Target, a DUF5082 domain-containing protein from Peptoniphilus: MSREKELREARESLLDLKDEIDKTIKLTESASRWGIFDLFADSGIVGMVKRGKIKDINRGLDRVREKLLVAKNELNDIRIDLDDEISDSTYDFFVDVIFDNIFTDLRVNREIKEIRGNLEDLSDRVDELLNKIN

Starting design, a 64-residue minibinder: NNSQEEEIKGMSKAELKFNIPQATREIKRLRRLKKKAKKKAKEDYQFMIEDLEGLRDRLEKRAQ

Folding the sequences together gives this model.
């Protein structure tokens, strides 16, 4: 596979990942406005809305992890060109996201703000990579 | 929104008849809270009202 094709595929995977991250951030904003971590208002139709928003966020996080794994694999195909452009902390963060180390507890009782913050950090790191592989 | 549509699709006619008035009651409750709220909280209540109005519309359409 040509170097140009490998770079194009890596960029396409990062753009696809970026789109999913941004969609999931919007879901966390919607959930935050409902005050999802206030459990005392969870019965009836309101409870249905809150559970649905949490479920949609968790599905979005699953898709982000899947797309990050694809992007990481594409980046491995051009790794020699990128070793200086991806910091060790960024690689560690990608691994933590892929293996659900950052978000696992958030499915139970973590604040939506922490999820959004981690998604925003991931989005920034993806943007940095997109700028570098132009 | 995909989770919400899945849940609505699985509702019986009895569940729809129960949930439509309940959505209306919660919209009215949120409108009362909005009237008492300060500026920023009014925006959050309005967002929740619109979300519930959309849900109620989908429930009504499903019940037709």
């Amino acid at each position: 596979m040509s170097r140009e094709k490998e770079l194009r595929e890596a960029r396409e995977s990062l753009l696809d990942l970026k789109d999913e991250i941004d969609k999931t951030i919007k879901l966390t904003e919607s959930a935050s406005r409902w005050g999802i971590f206030d459990l005392f208002a969870d019965s009836g139709i309101v409870g249905m809305v809150k559970r649905g928003k949490i479920k949609d966020i968790n599905r979005g996080l699953d898709r982000v992890r899947e797309k990050l794994l694809v992007a990481k694999n594409e980046l491995n195909d051009i790794r020699i060109d990128l070793d200086d452009e991806i910091s060790d902390s960024t690689y560690d963060f990608f691994v933590d996201v892929i293996f659900d180390n950052i978000f696992t507890d958030l499915r139970v009782n973590r604040e939506i703000k922490e999820i959004r913050g981690n998604l925003e950090d991931l989005s920034d790191r993806v943007d940095e990579l997109l700028n570098k592989i132009n | 929104n995909n989770s919400q549509e899945e849940e609505i699709k699985g509702m019986s006619k009895a569940e729809l008849k129960f949930n439509i008035p309940q959505a209306t009651r919660e919209i009215k409750r949120l409108r009362r809270l909005k009237k008492k709220a300060k500026k920023k909280a009014k925006e959050d209540y309005q967002f929740m009202i619109e979300d519930l109005e959309g849900l109620r519309d989908r429930l009504e359409k499903r019940a037709q």

The target site is mostly helical. It offers hydrophobic side chains (W34, I45, V46, M48, V49), a loop bearing F37, L39 and F40, and charged groups: basic R33, R51, K53, K55 and R59, and acidic D56. Every structure and every effect on binding described here is computed, not measured.

## Step 1

What does N2V+M48R+D51S do to binding? Predicted binding falls sharply, and the starting design remains the running best.

Binder M48 and D51 originally lie against target W34, with D51 also hydrogen-bonding to it and forming a salt bridge with target K53. The variant cannot be placed reliably. Adding a charge beside the aromatic ring and removing the salt bridge may both hurt.

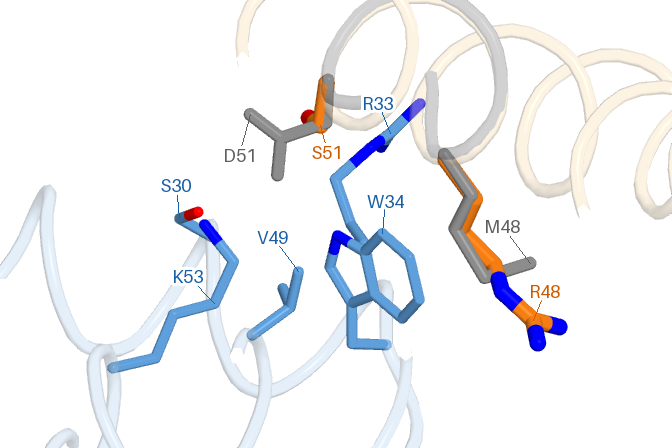
M48R+D51S overlaid on the earlier pose near target W34 and K53, with old side chains gray, new ones orange and target residues blue. Only one of the repeated predictions is pictured each time, with dashes for its possible hydrogen bonds; the description keeps to bonds found in a majority of the models.

## Step 2

Is D44F+D51M+L52F expected to increase affinity? No, a large decrease is expected.

The swaps remove the acids that pair with target R33 and K53 and enlarge a leucine touching target W34. No dependable binding mode emerges, suggesting that hydrophobic bulk cannot replace this mix of polar and nonpolar contacts.

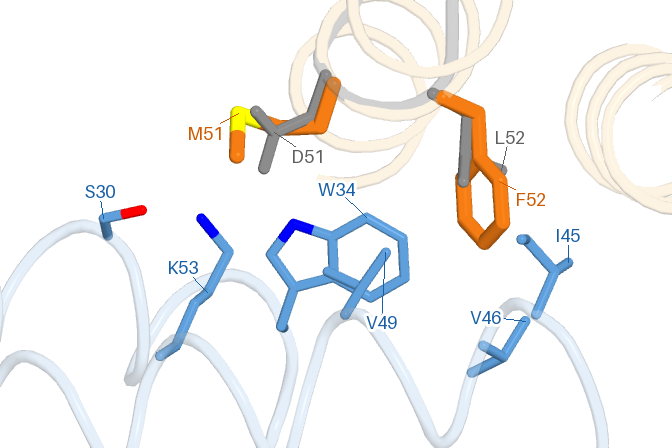
D51M+L52F overlaid on the earlier pose near target W34, V49 and K53.

## Step 3

Would E7H+M11V+D44Y make this a poorer binder? Yes, a far poorer one is predicted.

In the running best, binder E7 and M11 touch target M48, while E7 and D44 pair with target R51 and R33. The variant's position is uncertain, but losing two acids at a basic site is a plausible cause.

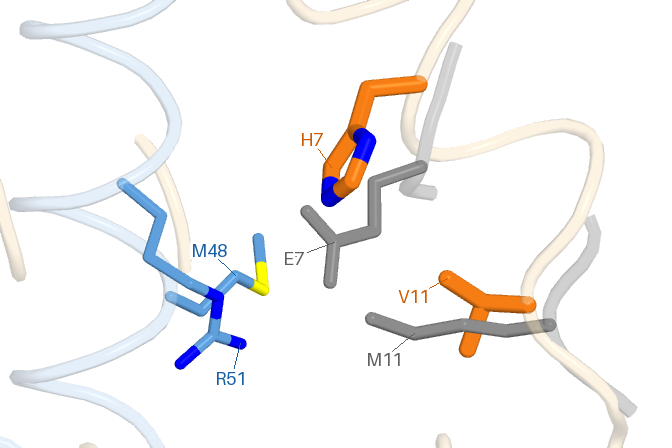
E7H+M11V overlaid on the earlier pose near target M48 and R51.

## Step 4

Where does E6Q+Q22K+F47G stand against the running best? Behind it in predicted binding.

Binder Q6 loses the salt bridge to target R59. G47 only grazes target R33, where phenylalanine covered S30, R33 and W34. New contacts, including binder K22 against target I45, apparently fail to compensate.

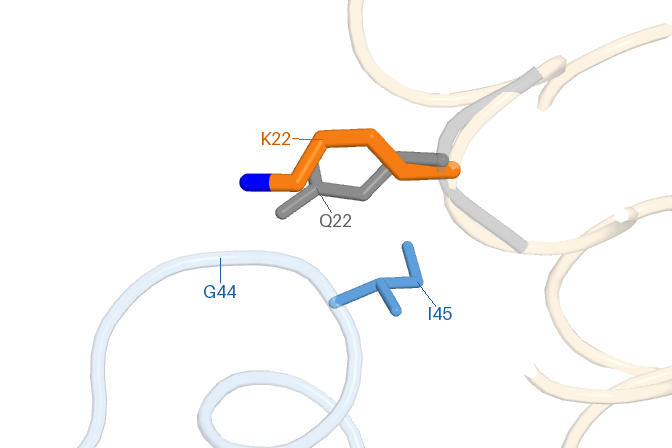
Q22K beside target G44 and I45.

## Step 5

How does K40D+F47K+M48D affect binding? Modelled binding is greatly reduced.

Binder K40 has no lasting target contact, but F47 and M48 both meet target W34. Charging both probably spoils the ring's hydrophobic surroundings, though there is no trustworthy pose to inspect.

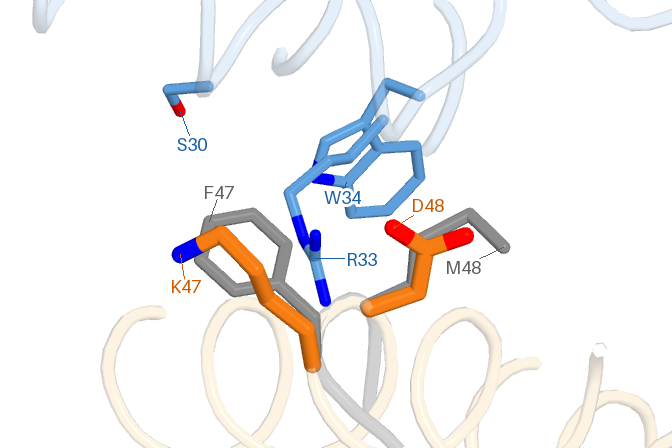
F47K+M48D overlaid on the earlier pose near target S30, R33 and W34.

## Step 6

Should N1S+E43K+F47K raise affinity? No, little change is expected, and the swaps are not kept.

Binder S1 hydrogen-bonds to target D56, and K47 keeps contact with target R33 while giving up S30 and W34. Binder D44 and M48 gain packing against R33, and E6 loses its salt bridge. Since K47 is tolerated here, M48D becomes the likelier culprit in step 5.

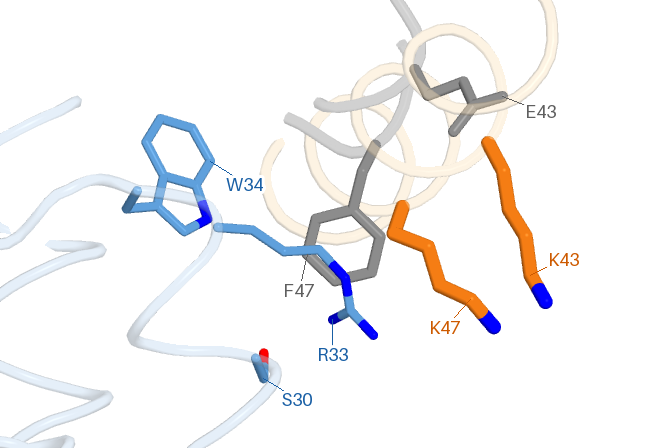
E43K+F47K near target S30, R33 and W34.

## Step 7

With E6M+E43D+L55Q, would binding be poorer? Yes, according to the prediction.

Binder D43 gains a backbone hydrogen bond to target R33, but M6 cannot pair with target R59. Binder Q55 keeps target M48 and loses I45, and binder M11 and N19 lose their contacts with that patch. A polar amide may suit this hydrophobic surface poorly.

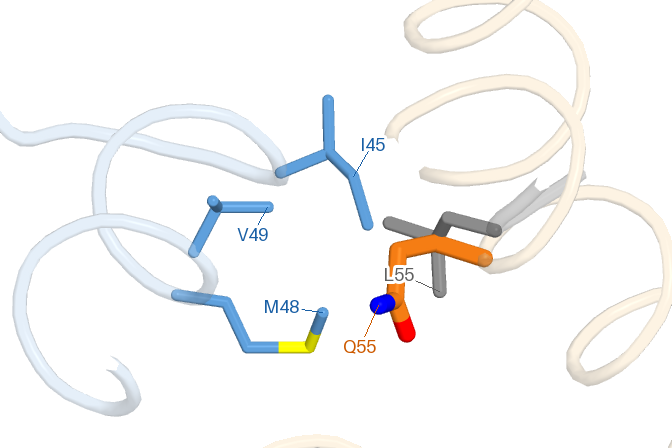
L55Q near target I45, M48 and V49.

## Step 8

How does Q4Y+A23R+E43P compare with the running best? It falls far behind in predicted binding.

The original residues only skim the target, and the variant has no reliable placement, so contacts explain little. Proline may disrupt binder helix 3, or the larger side chains may crowd target I45, M48 and V49.

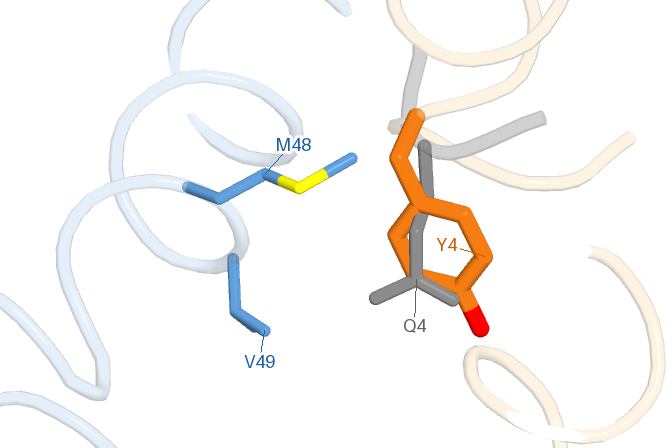
Q4Y beside target M48 and V49.

## Step 9

What is the effect of Q4M+E6K+L59I? Predicted binding is reduced.

Binder M4 gains contact with target V49, and I59 stays peripheral. Binder K6 puts a positive charge beside target R59, replacing a salt bridge with a repulsion that probably contributes to the loss.

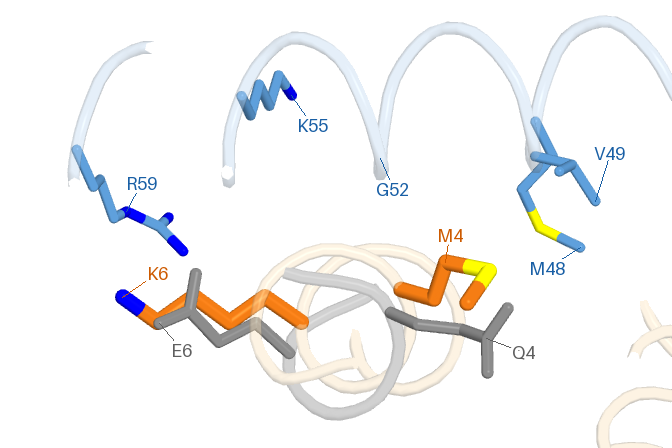
Q4M+E6K near target V49, K55 and R59.

## Step 10

Is higher affinity expected from D44N+L55F+L59M? No, about the same is expected, and the starting design stays.

Binder N44 gives up the salt bridge to target R33. Meanwhile F55 reaches target V49 as well as I45 and M48, and M59 settles against I45. The extra hydrophobic contact may offset the lost charge pair.

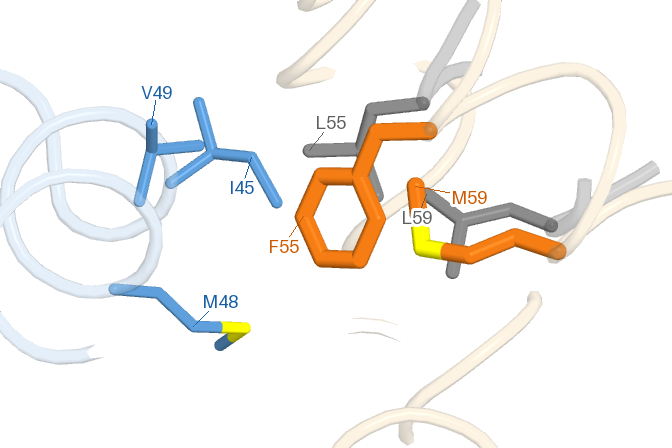
L55F+L59M near target I45, M48 and V49.

## Step 11

Suppose N1K+S3W+L55V were present: would binding suffer? Yes, it is predicted to weaken.

Binder position 1 shifts its backbone hydrogen bond from target D56 to R59. W3 keeps its backbone bond to D56 but loses serine's side-chain bonds. The shorter binder V55 no longer reaches target M48, nor does binder M11. Either region could be responsible.

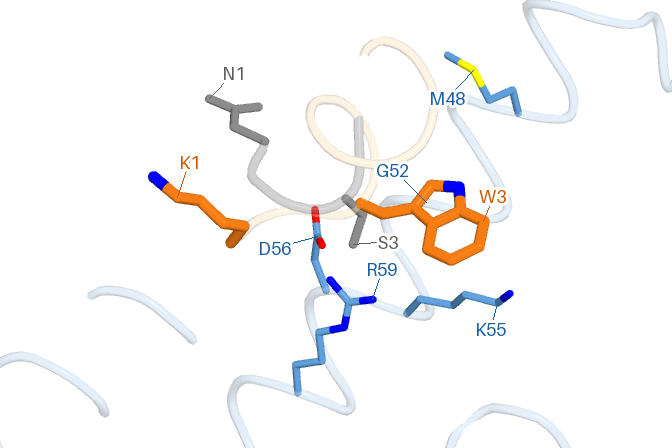
N1K+S3W near target G52, K55, D56 and R59.

## Step 12

Where does N1S+S3G+F47L stand against the running best? Ahead in predicted binding, so all three swaps carry forward.

Binder S1 only brushes target D56, G3 keeps just the backbone bond to it, and L47 touches only target R33. These reduced contacts do not explain the gain. The binder may seat better overall, since its A23 now meets target I45 and its D44 and M48 lean on R33, but those same gains bring no net benefit in step 6.

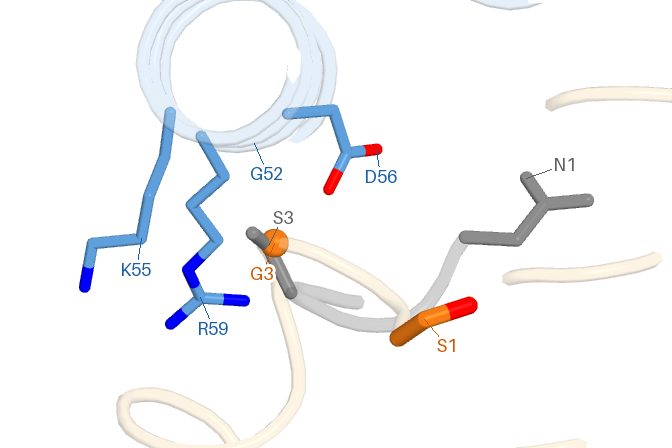
N1S+S3G near target G52, K55, D56 and R59.

## Step 13

What does G3S+M48D+L59M do to binding? It is predicted to drop steeply.

Binder M48 nestles among target R33, W34 and F37 in the running best, and the variant finds no convincing pose. G3S restores a starting residue and L59M is tolerated in step 10, so suspicion again falls on an aspartate among aromatic rings.

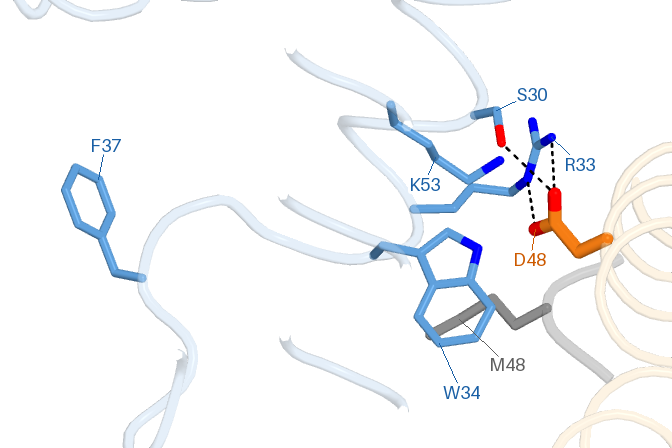
M48D near target R33, W34 and F37.

## Step 14

Is N2E+Q22E+L30G expected to increase affinity? Yes, an increase is expected, and this becomes the running best.

Binder E2 forms a salt bridge with target R59, which asparagine hardly reached. E22 stays against target I45, and G30 makes only a glancing contact with target F40. Elsewhere, binder E7 adds a salt bridge to target K55, and E26 a hydrogen bond to target S43. Better charge matching plausibly helps, though no swap is tested alone.

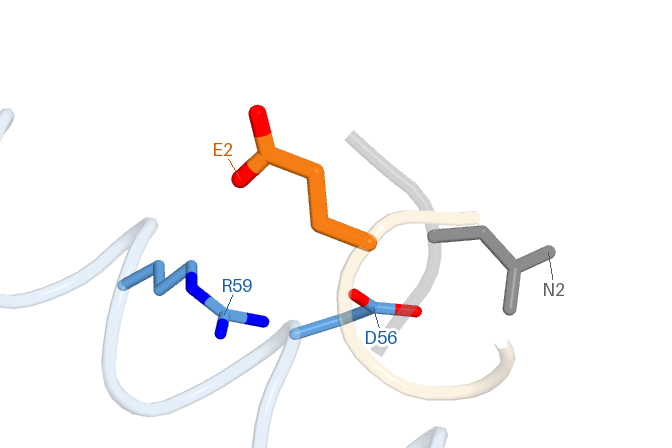
N2E beside target D56 and R59.

## Step 15

Would E26L+D44F+D51W make a poorer binder? Yes, a much poorer one is predicted.

These hydrophobic replacements remove the acids that bond to target S43, R33, W34 and K53. The complex is no longer modelled with confidence, perhaps through both lost polar bonds and crowding.

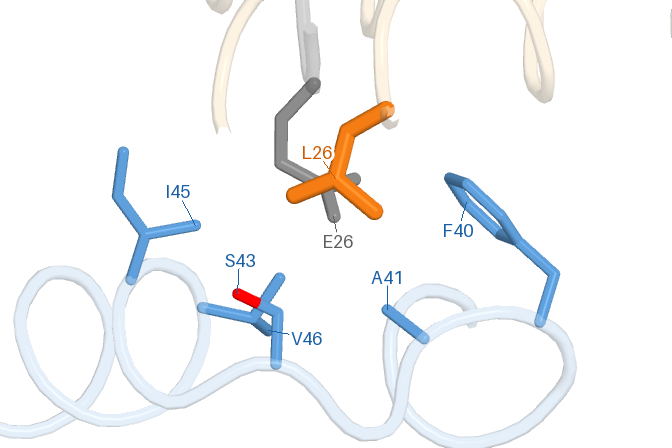
E26L near target S43, I45 and V46.

## Step 16

How does E7K+Y45F+D51L compare with the running best? It trails far behind in computed binding.

E7K reverses a charge facing target R51 and K55, and D51L removes the bonding partner of target W34 and K53. Y45F deletes the hydroxyl that bonds to the backbone of target F37. With no credible pose, these losses cannot be weighed separately.

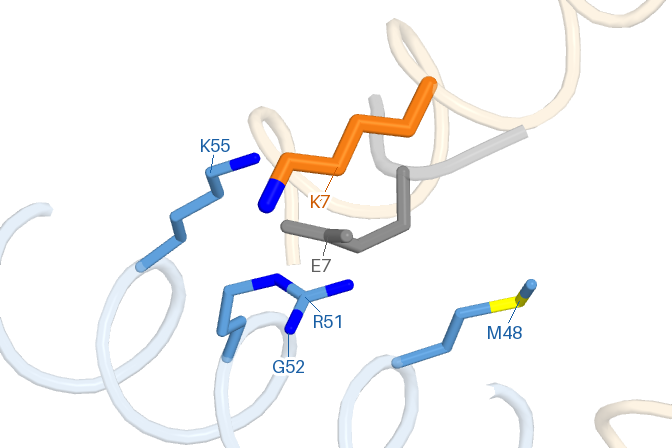
E7K overlaid on the earlier pose near target M48, R51 and K55.

## Step 17

What follows from E7A+A23G+L52M? Modelled binding is reduced.

Binder A7 still touches target M48 but loses both salt bridges, and G23 nearly loses target I45. Binder M52 keeps target W34 while trading F40 for I45. Neighbouring contacts rearrange, apparently without making up the difference.

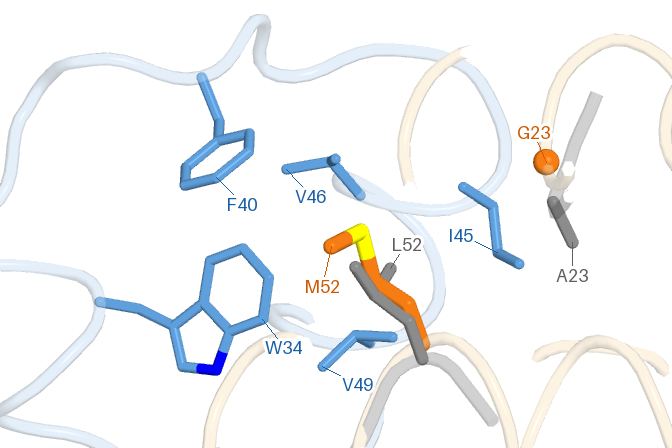
A23G+L52M near target W34, F40 and I45.

## Step 18

Should E6D+E22R+R29K raise affinity? No, it is expected to stay about level, and the swaps are not kept.

Binder D6 preserves the salt bridge to target R59, R22 adds one to target D42, and K29 bonds to the backbone of target L39. However, binder E26 loses target S43 and V46, and Y45 loses target F40. The changes may cancel.

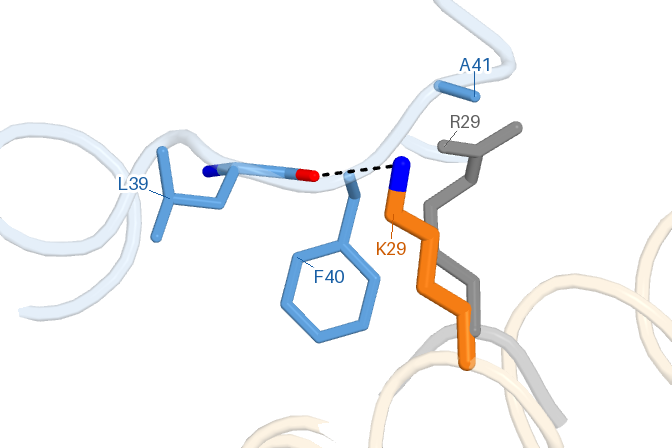
R29K near target L39, F40 and A41.

## The design and its target

The overall best comes from step 14. It carries N1S+N2E+S3G+Q22E+L30G+F47L and is predicted to bind far better than the start, with a confidently modelled interface.

Its sequence: SEGQEEEIKGMSKAELKFNIPEATREIKRGRRLKKKAKKKAKEDYQLMIEDLEGLRDRLEKRAQ

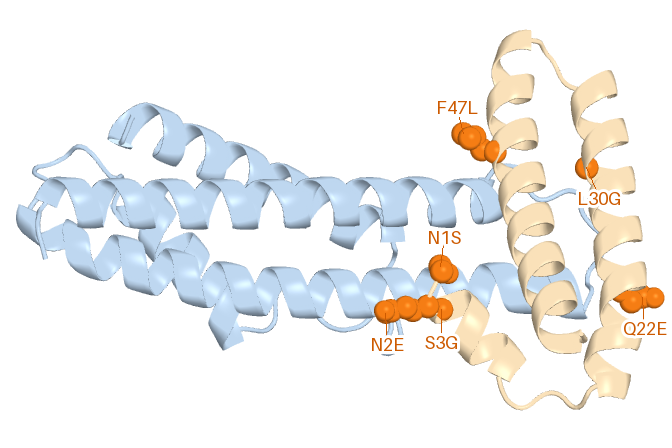
The final complex, with the target pale blue, the binder pale orange and side chains that differ from the start as orange spheres.

The predictions favor acids facing the target's basic residues: binder positions 2 and 6 at R59, position 7 at R51 and K55, and position 51 at K53, where aspartate also bonds to W34. Binder D44 pairs with target R33, although asparagine is tolerated there in one combination. Binder E26 and Y45 add hydrogen bonds to target S43 and the F37 backbone.

They also favor hydrophobic side chains along binder helix 3, with M48 and L52 against target W34 and F40, and leucine or phenylalanine at 55 against target I45, M48 and V49. Binder position 47 need not be aromatic, and glycine at 3 suffices for the backbone bond to target D56.

Designs fare worse in prediction when they include a charge at binder position 48, lysine at 6 or 7, a polar or shorter residue at 55, or any tested replacement of D51. Because the swaps always come in groups, these preferences for single positions remain inferences.